# Editing a minibinder against shikimate kinase

The target is shikimate kinase from an unclassified Bacteroidota organism.

Target sequence: MNDNIFLIGYMGSGKTTLGLKIANQLNRKFIDLDQEIENREGKSITEIFETIGEEGFRKIERKYLLKVLEEKESIIALGGGTPCFFDNMELINKNNCTVYLKVSAFIIQQRLEKEVENRPILNNMTAPEMMEFIQQQIGEREKYYLKSNIINDGNSLNELIKIIQIN

Starting binder: SEEFDEVPEGDLEEYLTPAELEKFRSLKKAYHEEGAKMSLFLREQVRWYLRQTAKLVRRRKRSGRRRQ

A model of the two together, with the target as the first chain:
């Protein structure tokens, strides 16, 4: 076992914020896979999508996931789509602990609304349209998230850390 | 090669209200011209909307129902 802890969940589930808190409390390294990809490629994830499409991005993502799997005693936040492609979940679960951060679509929408507020193009997008999109994406992805060792639904940070340390 | 790019202009005009048509055109333009400047969430939400609207046009065409 590599003693890595992988944080899994939809965008806005708090993987980075909670991951940093866990890493600080456990005195472990924190890695955000999306940030790692952007740093190494010198481009935003959206720019990569625009250039080579989702299929191309998922191959790049897999490459960096394989490198991150060589880490030990680290807290690693995955992108919201990472678990859904290839055999990524099976590969991660082989030697590492996985934690699904289950958060309601309502809370996710509240967190993500700030990201869209600064774009004039979104003046026409409505809150119900955003909710429907979020619910549909979670509905398609949750079967992969549920493969996690631990499902966190409403636990405090301290409760979650106790659960991780028993596992 | 997005499926919403393949909807005939005549169908858009016939089966969408003016407000729906303006929104579809504006978002489609932004998707193709400004996609790299969007967050991934925003880009995928816009793509999703365009796809839902294309489906709506097809449903209205099958029913023979025009927007007045």
């Amino acid at each position: 076992m590599n003693d890595n802890i992988f944080l899994i969940g939809y965008m806005g589930s708090g993987k980075t914020t909670l991951g940093l808190k866990i890493a600080n409390q456990l005195n472990r390294k924190f890695i955000d896979l999306d940030q790692e990809i952007e740093n190494r490629e010198g481009k935003s994830i959206t720019e990569i999508f625009e250039t080579i499409g989702e299929e191309g991005f998922r191959k790049i993502e897999r490459k960096y996931l394989l490198k991150v799997l060589e880490e030990k005693e680290s807290i690693i936040a995955l992108g919201g789509g990472t678990p859904c492609f290839f055999d990524n979940m099976e590969l991660i679960n082989k030697n590492n602990c996985t934690v699904y951060l289950k958060v309601s679509a309502f809370i996710i929408q509240q967190r993500l609304e700030k990201e869209v507020e600064n774009r004039p193009i979104l003046n026409n997008m409505t809150a119900p349209e955003m909710m429907e999109f979020i619910q549909q994406q979670i509905g398609e992805r949750e079967k992969y998230y549920l493969k996690s060792n631990i499902i966190n639904d409403g636990n405090s940070l301290n409760e979650l850390i106790k659960i991780i340390q028993i596992n | 090669s997005e499926e919403f790019d393949e909807v005939p202009e005549g169908d858009l005009e016939e089966y969408l209200t003016p407000a729906e048509l303006e929104k579809f055109r504006s978002l489609k333009k932004a998707y193709h011209e400004e996609g790299a400047k969007m967050s991934l969430f925003l880009r995928e939400q816009v793509r999703w909307y365009l796809r839902q609207t294309a489906k709506l046009v097809r449903r209205r065409k099958r029913s023979g129902r025009r927007r007045q």

All structures and binding outcomes here are computer predictions, not measurements.

## Round 1: L40E

L40E yields a binder that is predicted to grip the target far less firmly than the parent sequence, here the starting design. In the binder's third helix, L40 rests against target F49 and makes a backbone hydrogen bond to target T46. Glutamate loses both, touching target M11 instead and sitting near the target's negatively charged D34. Lost hydrophobic packing and charge repulsion probably both contribute, and leucine stays.

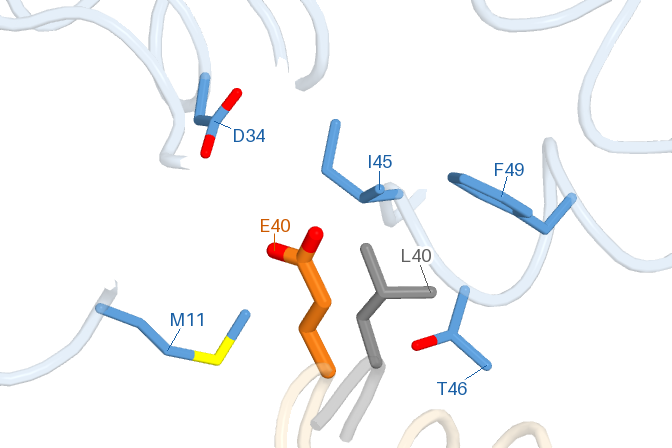
L40E, with the old side chain in gray, the new one in orange, and target M11, D34, I45, T46 and F49 in blue. In every panel, a dashed line is a polar contact in that particular model; the description keeps to bonds found in a majority of the models.

## Round 2: L40H

The L40H edit severely compromises predicted affinity. Histidine keeps both the backbone bond to target T46 and the contact with target F49, so the contacts do not explain the drop. One plausible reading, which also fits glutamate, is that this greasy patch tolerates polar side chains poorly. The edit is dropped.

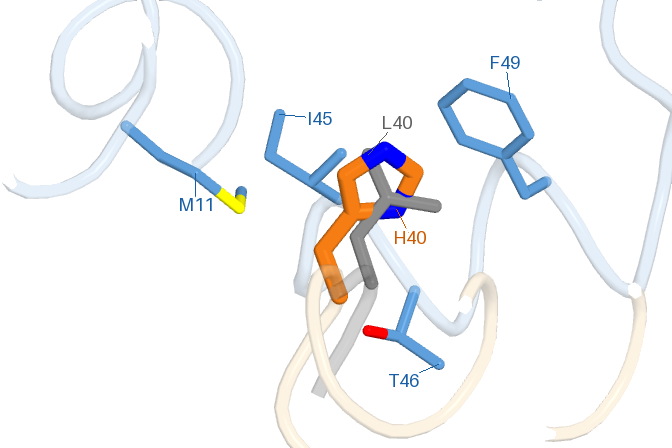
L40H beside target M11, I45, T46 and F49.

## Round 3: K23R

With K23R, the binder is expected to bind less tightly. K23, in the binder's second helix, hydrogen bonds to the backbone of target N124 and forms a salt bridge with target E129. Arginine preserves both and also reaches target M125. Nothing in these contacts accounts for the loss, though the bulkier charged group may fit less comfortably. Lysine stays.

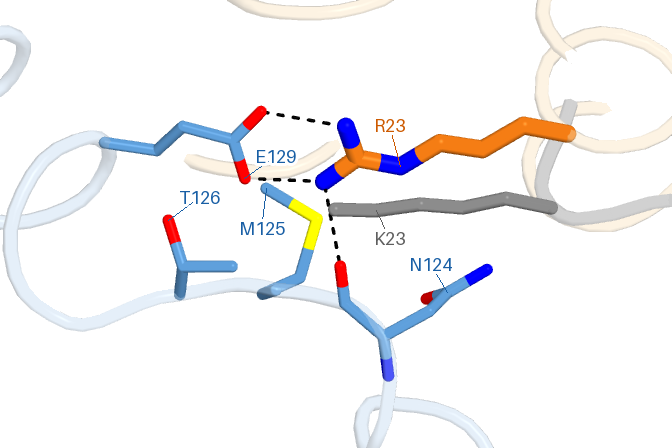
K23R with target N124, M125, T126 and E129.

## Round 4: R43Y

R43Y gives a firmer predicted grip than the parent sequence. The third-helix arginine forms a salt bridge with target E50, whereas tyrosine lies against target T46, F49 and E50 together. That broader surface may be worth more than the charge pair.

Nearby, binder G35 and A36 gain backbone hydrogen bonds to target E50 and T46, respectively, while binder L40 loses its bond to T46. Binder L27 also picks up target L122. R43Y is carried forward into the parent sequence.

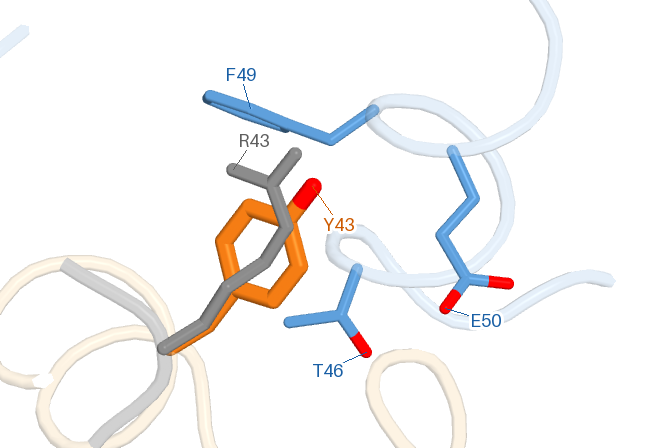
R43Y next to target T46, F49 and E50.

## Round 5: V46I

The V46I edit leaves predicted affinity about the same. Valine in the third helix touches target L122, while isoleucine finds no consistent partner. Binder L27 also loses target L122, and binder Y49 loses target E129, suggesting that these contacts contribute little. With no gain, valine stays.

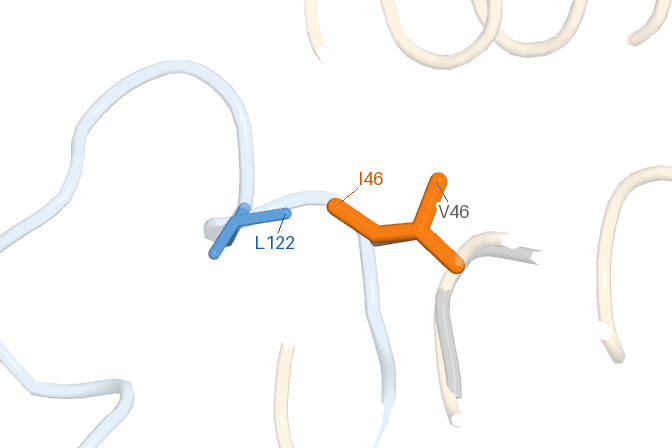
V46I and target L122.

## Round 6: Y43N

With Y43N, the binder is expected to bind less tightly. Asparagine touches target T46 and hydrogen bonds to target E50, but no longer reaches target F49. Binder Y31 gains a bond to E50, while binder G35, A36 and K37 lose their backbone bonds to the target. The new polar contacts apparently cannot replace the ring and the backbone arrangement that accompanies it, so tyrosine stays.

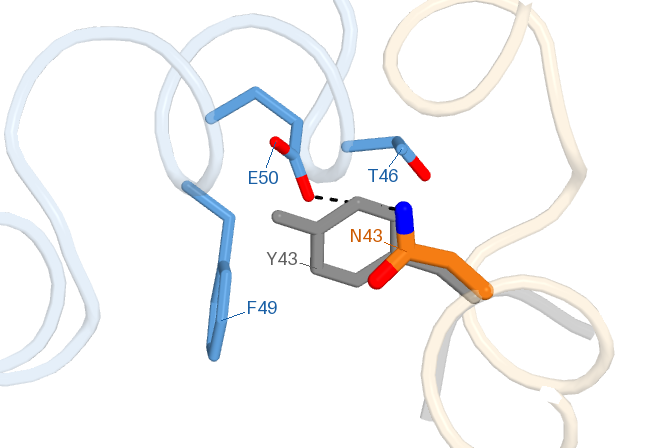
Y43N alongside target T46, F49 and E50.

## Round 7: S26A, L40W, W48K

Together, S26A, L40W and W48K yield a far weaker predicted grip, and all are dropped. The complex cannot be modelled reliably, so only the old contacts offer clues. Binder S26 has no regular partner, binder L40 nestles among target M11, I45, T46 and F49, and binder W48 covers target E132 and F133 while hydrogen bonding to Q136. Crowding at 40 or losing the aromatic face at 48 could each be responsible.

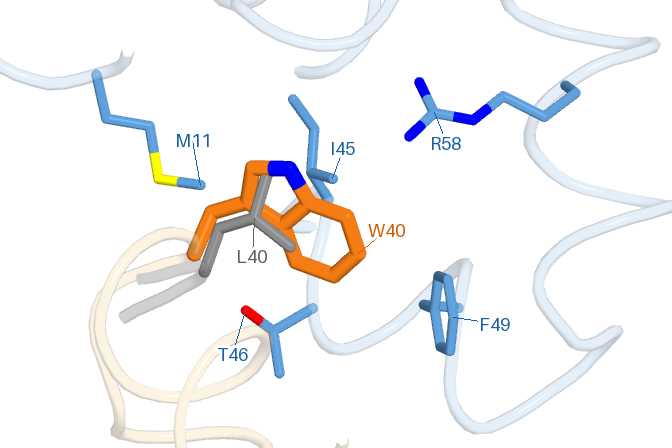
L40W with target M11, I45, T46, F49 and R58.

## Round 8: R47F

The R47F edit sharply reduces predicted affinity. R47, in the binder's third helix, forms a salt bridge with target E54, which phenylalanine cannot do. The edited binder has no trustworthy placement, so its contacts are unknown, but leaving that acid without its partner is a reasonable suspect. Arginine stays.

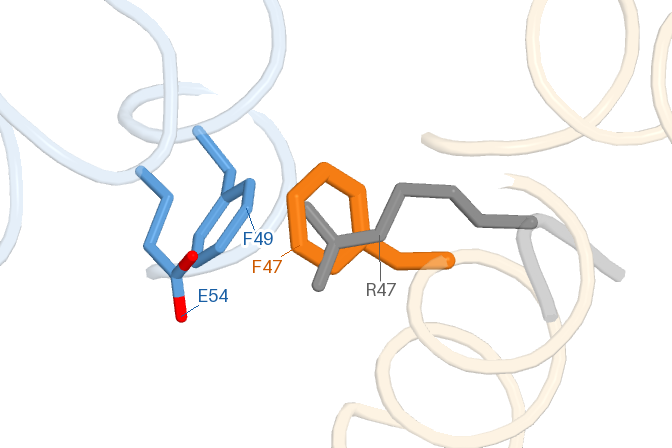
R47F with target F49 and E54.

## Round 9: L27V

With L27V, the binder is expected to bind about as tightly as before. The shorter second-helix side chain keeps target M125 and lets go of target L122. Binder G35 and A36 lose their backbone bonds, while binder Y43 gains a hydrogen bond to target E50 and binder E44 meets target F133. These shifts may roughly cancel, and the parent sequence is unchanged.

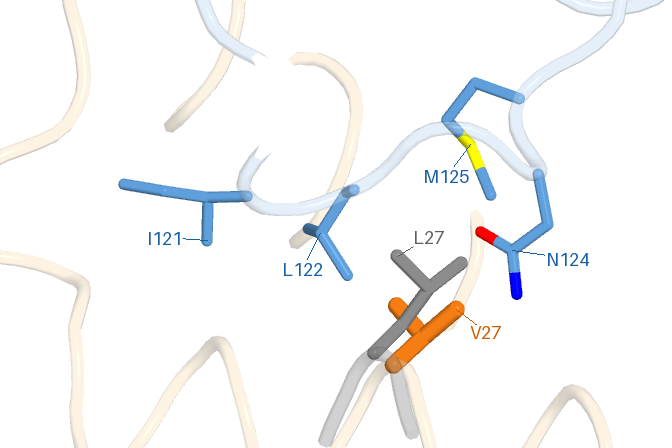
L27V near target I121, L122, N124 and M125.

## Round 10: K23R, A36D, E44Y

K23R, A36D and E44Y yield a binder modelled to hold the target less firmly. Binder D36 puts a negative charge beside target E47. Binder E44 normally pairs with target R141, albeit close to the like-charged target E54. Tyrosine trades this for contacts with target M11, F49 and F133 and a hydrogen bond to target R58.

Since K23R is unfavorable alone, the other two edits cannot be judged from this result. None is kept.

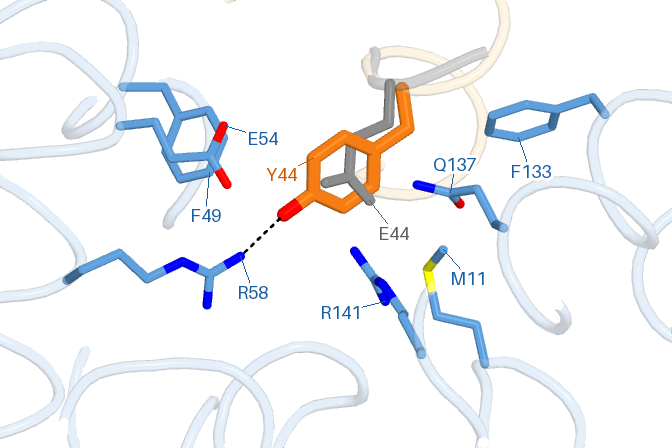
E44Y among target M11, F49, E54, R58, F133 and R141.

## Round 11: E34Q, K37R, E44N

The combination of E34Q, K37R and E44N compromises predicted affinity and is dropped. Binder position 34 only grazes the target either way. Arginine at 37 loses the backbone bond to target R119, and asparagine at 44 touches target F133 but gives up the salt bridge to target R141. Both designs that replace binder E44 fare worse, hinting that this bridge matters, though neither isolates it.

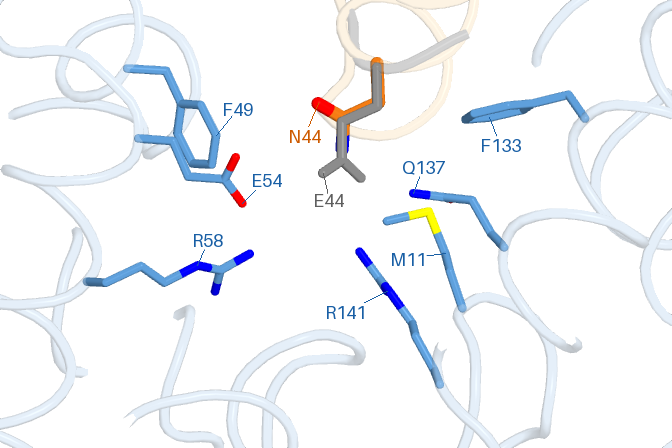
E44N among target M11, F49, E54, R58, F133 and R141.

## Round 12: K23G, K37Q, V46I

With K23G, K37Q and V46I, the binder is expected to bind far less tightly. Glycine gives up the hydrogen bond to target N124 and the salt bridge to target E129, and it generally destabilizes helices. Binder Q37 retains the backbone bond to target R119, and binder I46 touches target M125. V46I is neutral alone, and K23G looks the likeliest cause, although binder A36 and M38 also lose their bonds to target T46. All three are discarded.

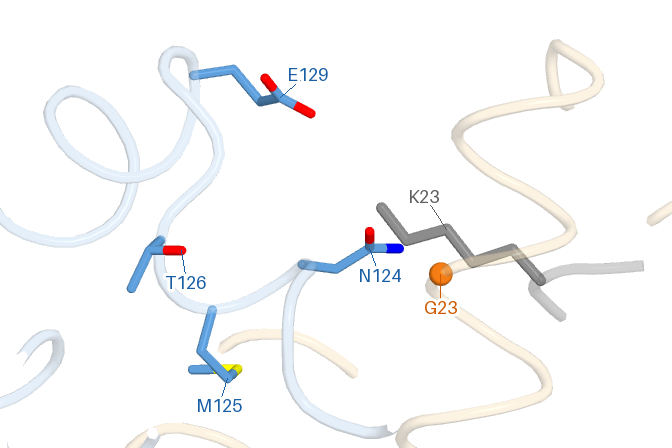
K23G beside target N124, M125, T126 and E129.

## Round 13: E34M

E34M yields a predicted grip about as firm as that of the parent sequence. The second-helix glutamate only brushes target E50 and I121, and methionine only brushes E50. With so little contact, the swap probably has little to gain or lose. It is not adopted.

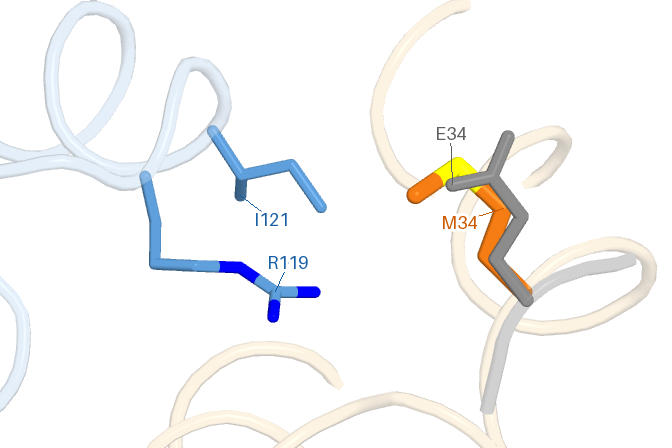
E34M with target R119 and I121.

## Round 14: S26E, E34L, F41M

Combining S26E, E34L and F41M greatly lowers predicted affinity and leaves no dependable model of the complex. Binder positions 26 and 34 are peripheral, but F41 in the third helix sits in a pocket of target Y10, M11, L112, M130, F133 and I134. Replacing that ring with a flexible chain is the leading suspect, although it is not tested alone. The set is dropped.

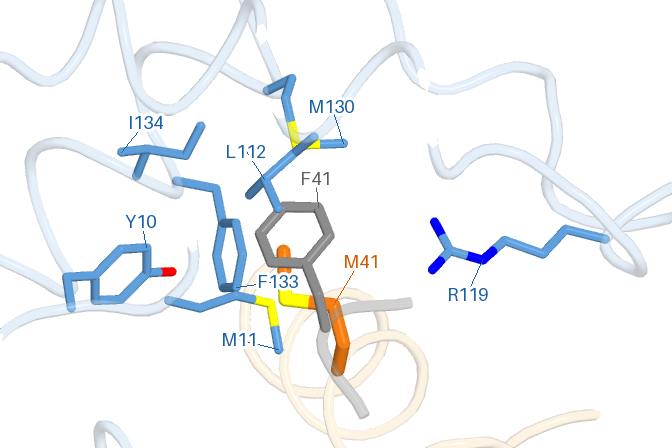
F41M with target Y10, M11, L112, M130, F133 and I134.

## Round 15: M38S, S39Q, Q45R

With M38S, S39Q and Q45R, binding is expected to be far weaker. In the binder's loop, S38 keeps the backbone bond to target T46, and Q39 adds bonds to the backbone of target E115 and E117. Binder R45 stays against target M125, M130 and F133 and adds a bond to target N123.

These added contacts do not explain the result. A positive charge in that hydrophobic patch may cost more than the new bonds return, or the altered loop may be strained. None of the edits is kept.

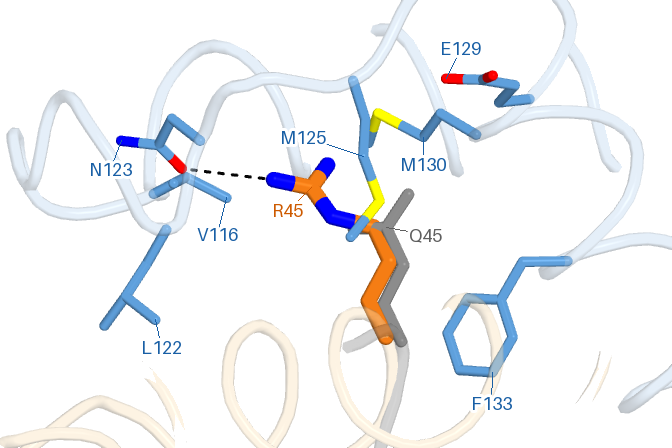
Q45R among target L122, N123, M125, M130 and F133.

## Round 16: S1M, L42Q, Q45L

S1M, L42Q and Q45L yield a binder predicted to grip more firmly than the parent sequence. Binder position 1 has no lasting target contact before or after. Glutamine at 42 gives up target V116, keeps target R119 and L122, and adds a hydrogen bond to the backbone of target E115.

Leucine at 45 meets the same target residues as glutamine, M125, M130 and F133, but its nonpolar surface plausibly suits them better. Either interface edit, or both, could supply the gain. All three are carried forward.

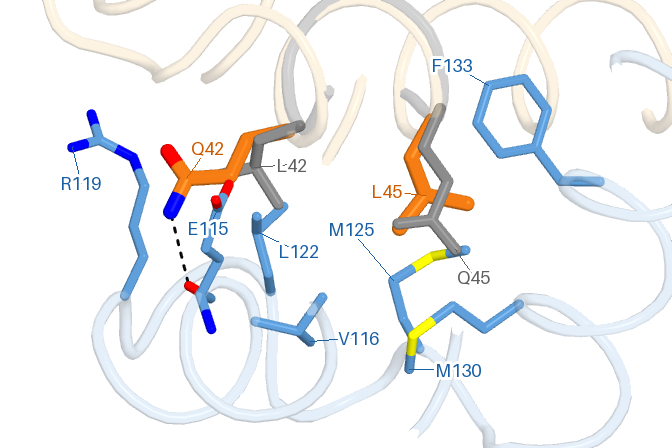
L42Q and Q45L with target E115, V116, R119, L122, M125, M130 and F133.

## Round 17: E34H, F41V, Y43H

The edits E34H, F41V and Y43H together compromise predicted affinity. In the new parent sequence, binder E34 forms a salt bridge with target R119, which histidine loses. Valine at 41 no longer reaches target M130, F133 or I134, and histidine at 43 loses target E50. Binder L40 also slips off target M11 and F49. Thinner packing is a likely cause, and the set is dropped.

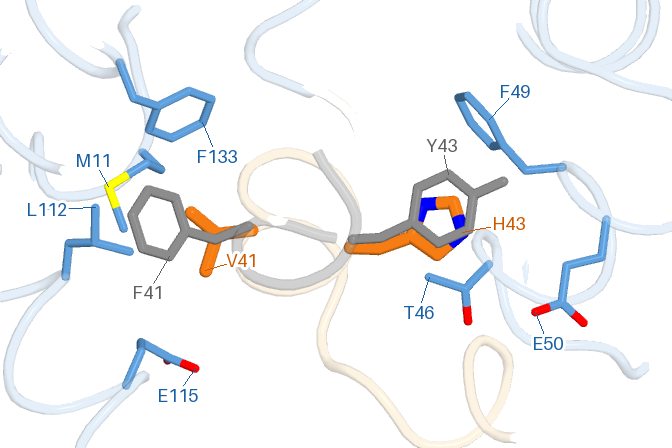
F41V and Y43H with target M11, T46, F49, E50, L112, E115 and F133.

## Round 18: S26Y, M38T, F41M

With S26Y, M38T and F41M, the binder is expected to bind far less tightly. Binder Y26 settles against target I121, while binder T38 keeps its bond to target T46 but loses target R119, as does binder E34. Methionine at 41 retains only target M11 and L112 from the pocket. This echoes round 14 and supports the inference that the pocket needs the ring. These edits are discarded.

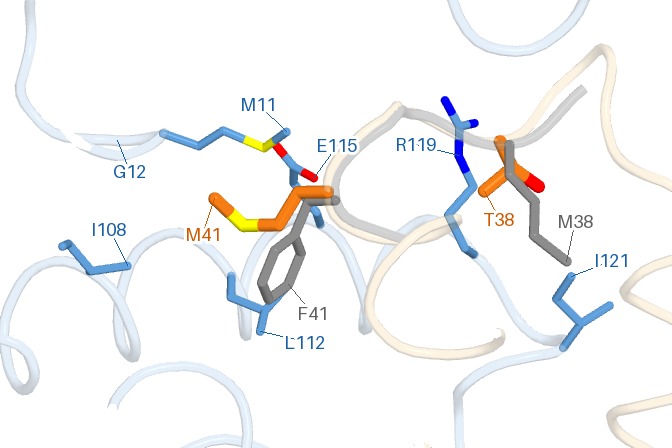
F41M and M38T near target M11, L112, E115, R119 and I121.

## The best design and what this target wants

The best design carries S1M, L42Q, R43Y and Q45L. It is predicted to bind far better than the starting binder, and its interface is modelled with confidence.

Final sequence: MEEFDEVPEGDLEEYLTPAELEKFRSLKKAYHEEGAKMSLFQYELVRWYLRQTAKLVRRRKRSGRRRQ

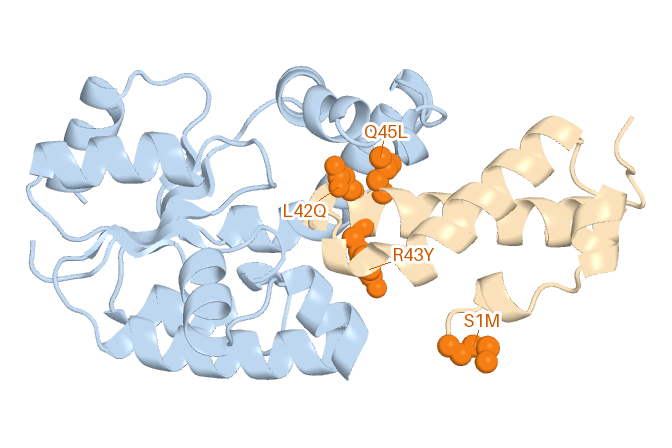
The whole final complex, with the target in pale blue, the binder in pale orange, and the side chains changed by S1M, L42Q, R43Y and Q45L as orange spheres.

The predictions favor a hydrophobic face on the binder's third helix: leucine at 40 against target M11, I45 and F49, phenylalanine at 41 reaching target M130, F133 and I134, and tyrosine at 43 across target T46, F49 and E50. Leucine at 45 and tryptophan at 48 extend this face around target F133. The evidence for 41, 45 and 48 comes only from combined edits.

Around that face, they favor specific polar partners: lysine at 23 for target N124 and E129, and arginine at 47 for target E54. Less certainly, they favor glutamine at 42 for the backbone of target E115 and glutamate at 44 for target R141. Binder positions 27, 34 and 46 tolerate the single swaps tried.

The predictions argue against polar or charged residues at 40, smaller side chains at 41 and 43, removing the charge at 47, and probably adding one at 45. Extra contacts alone are a poor guide, since several designs gain them and still lose predicted affinity.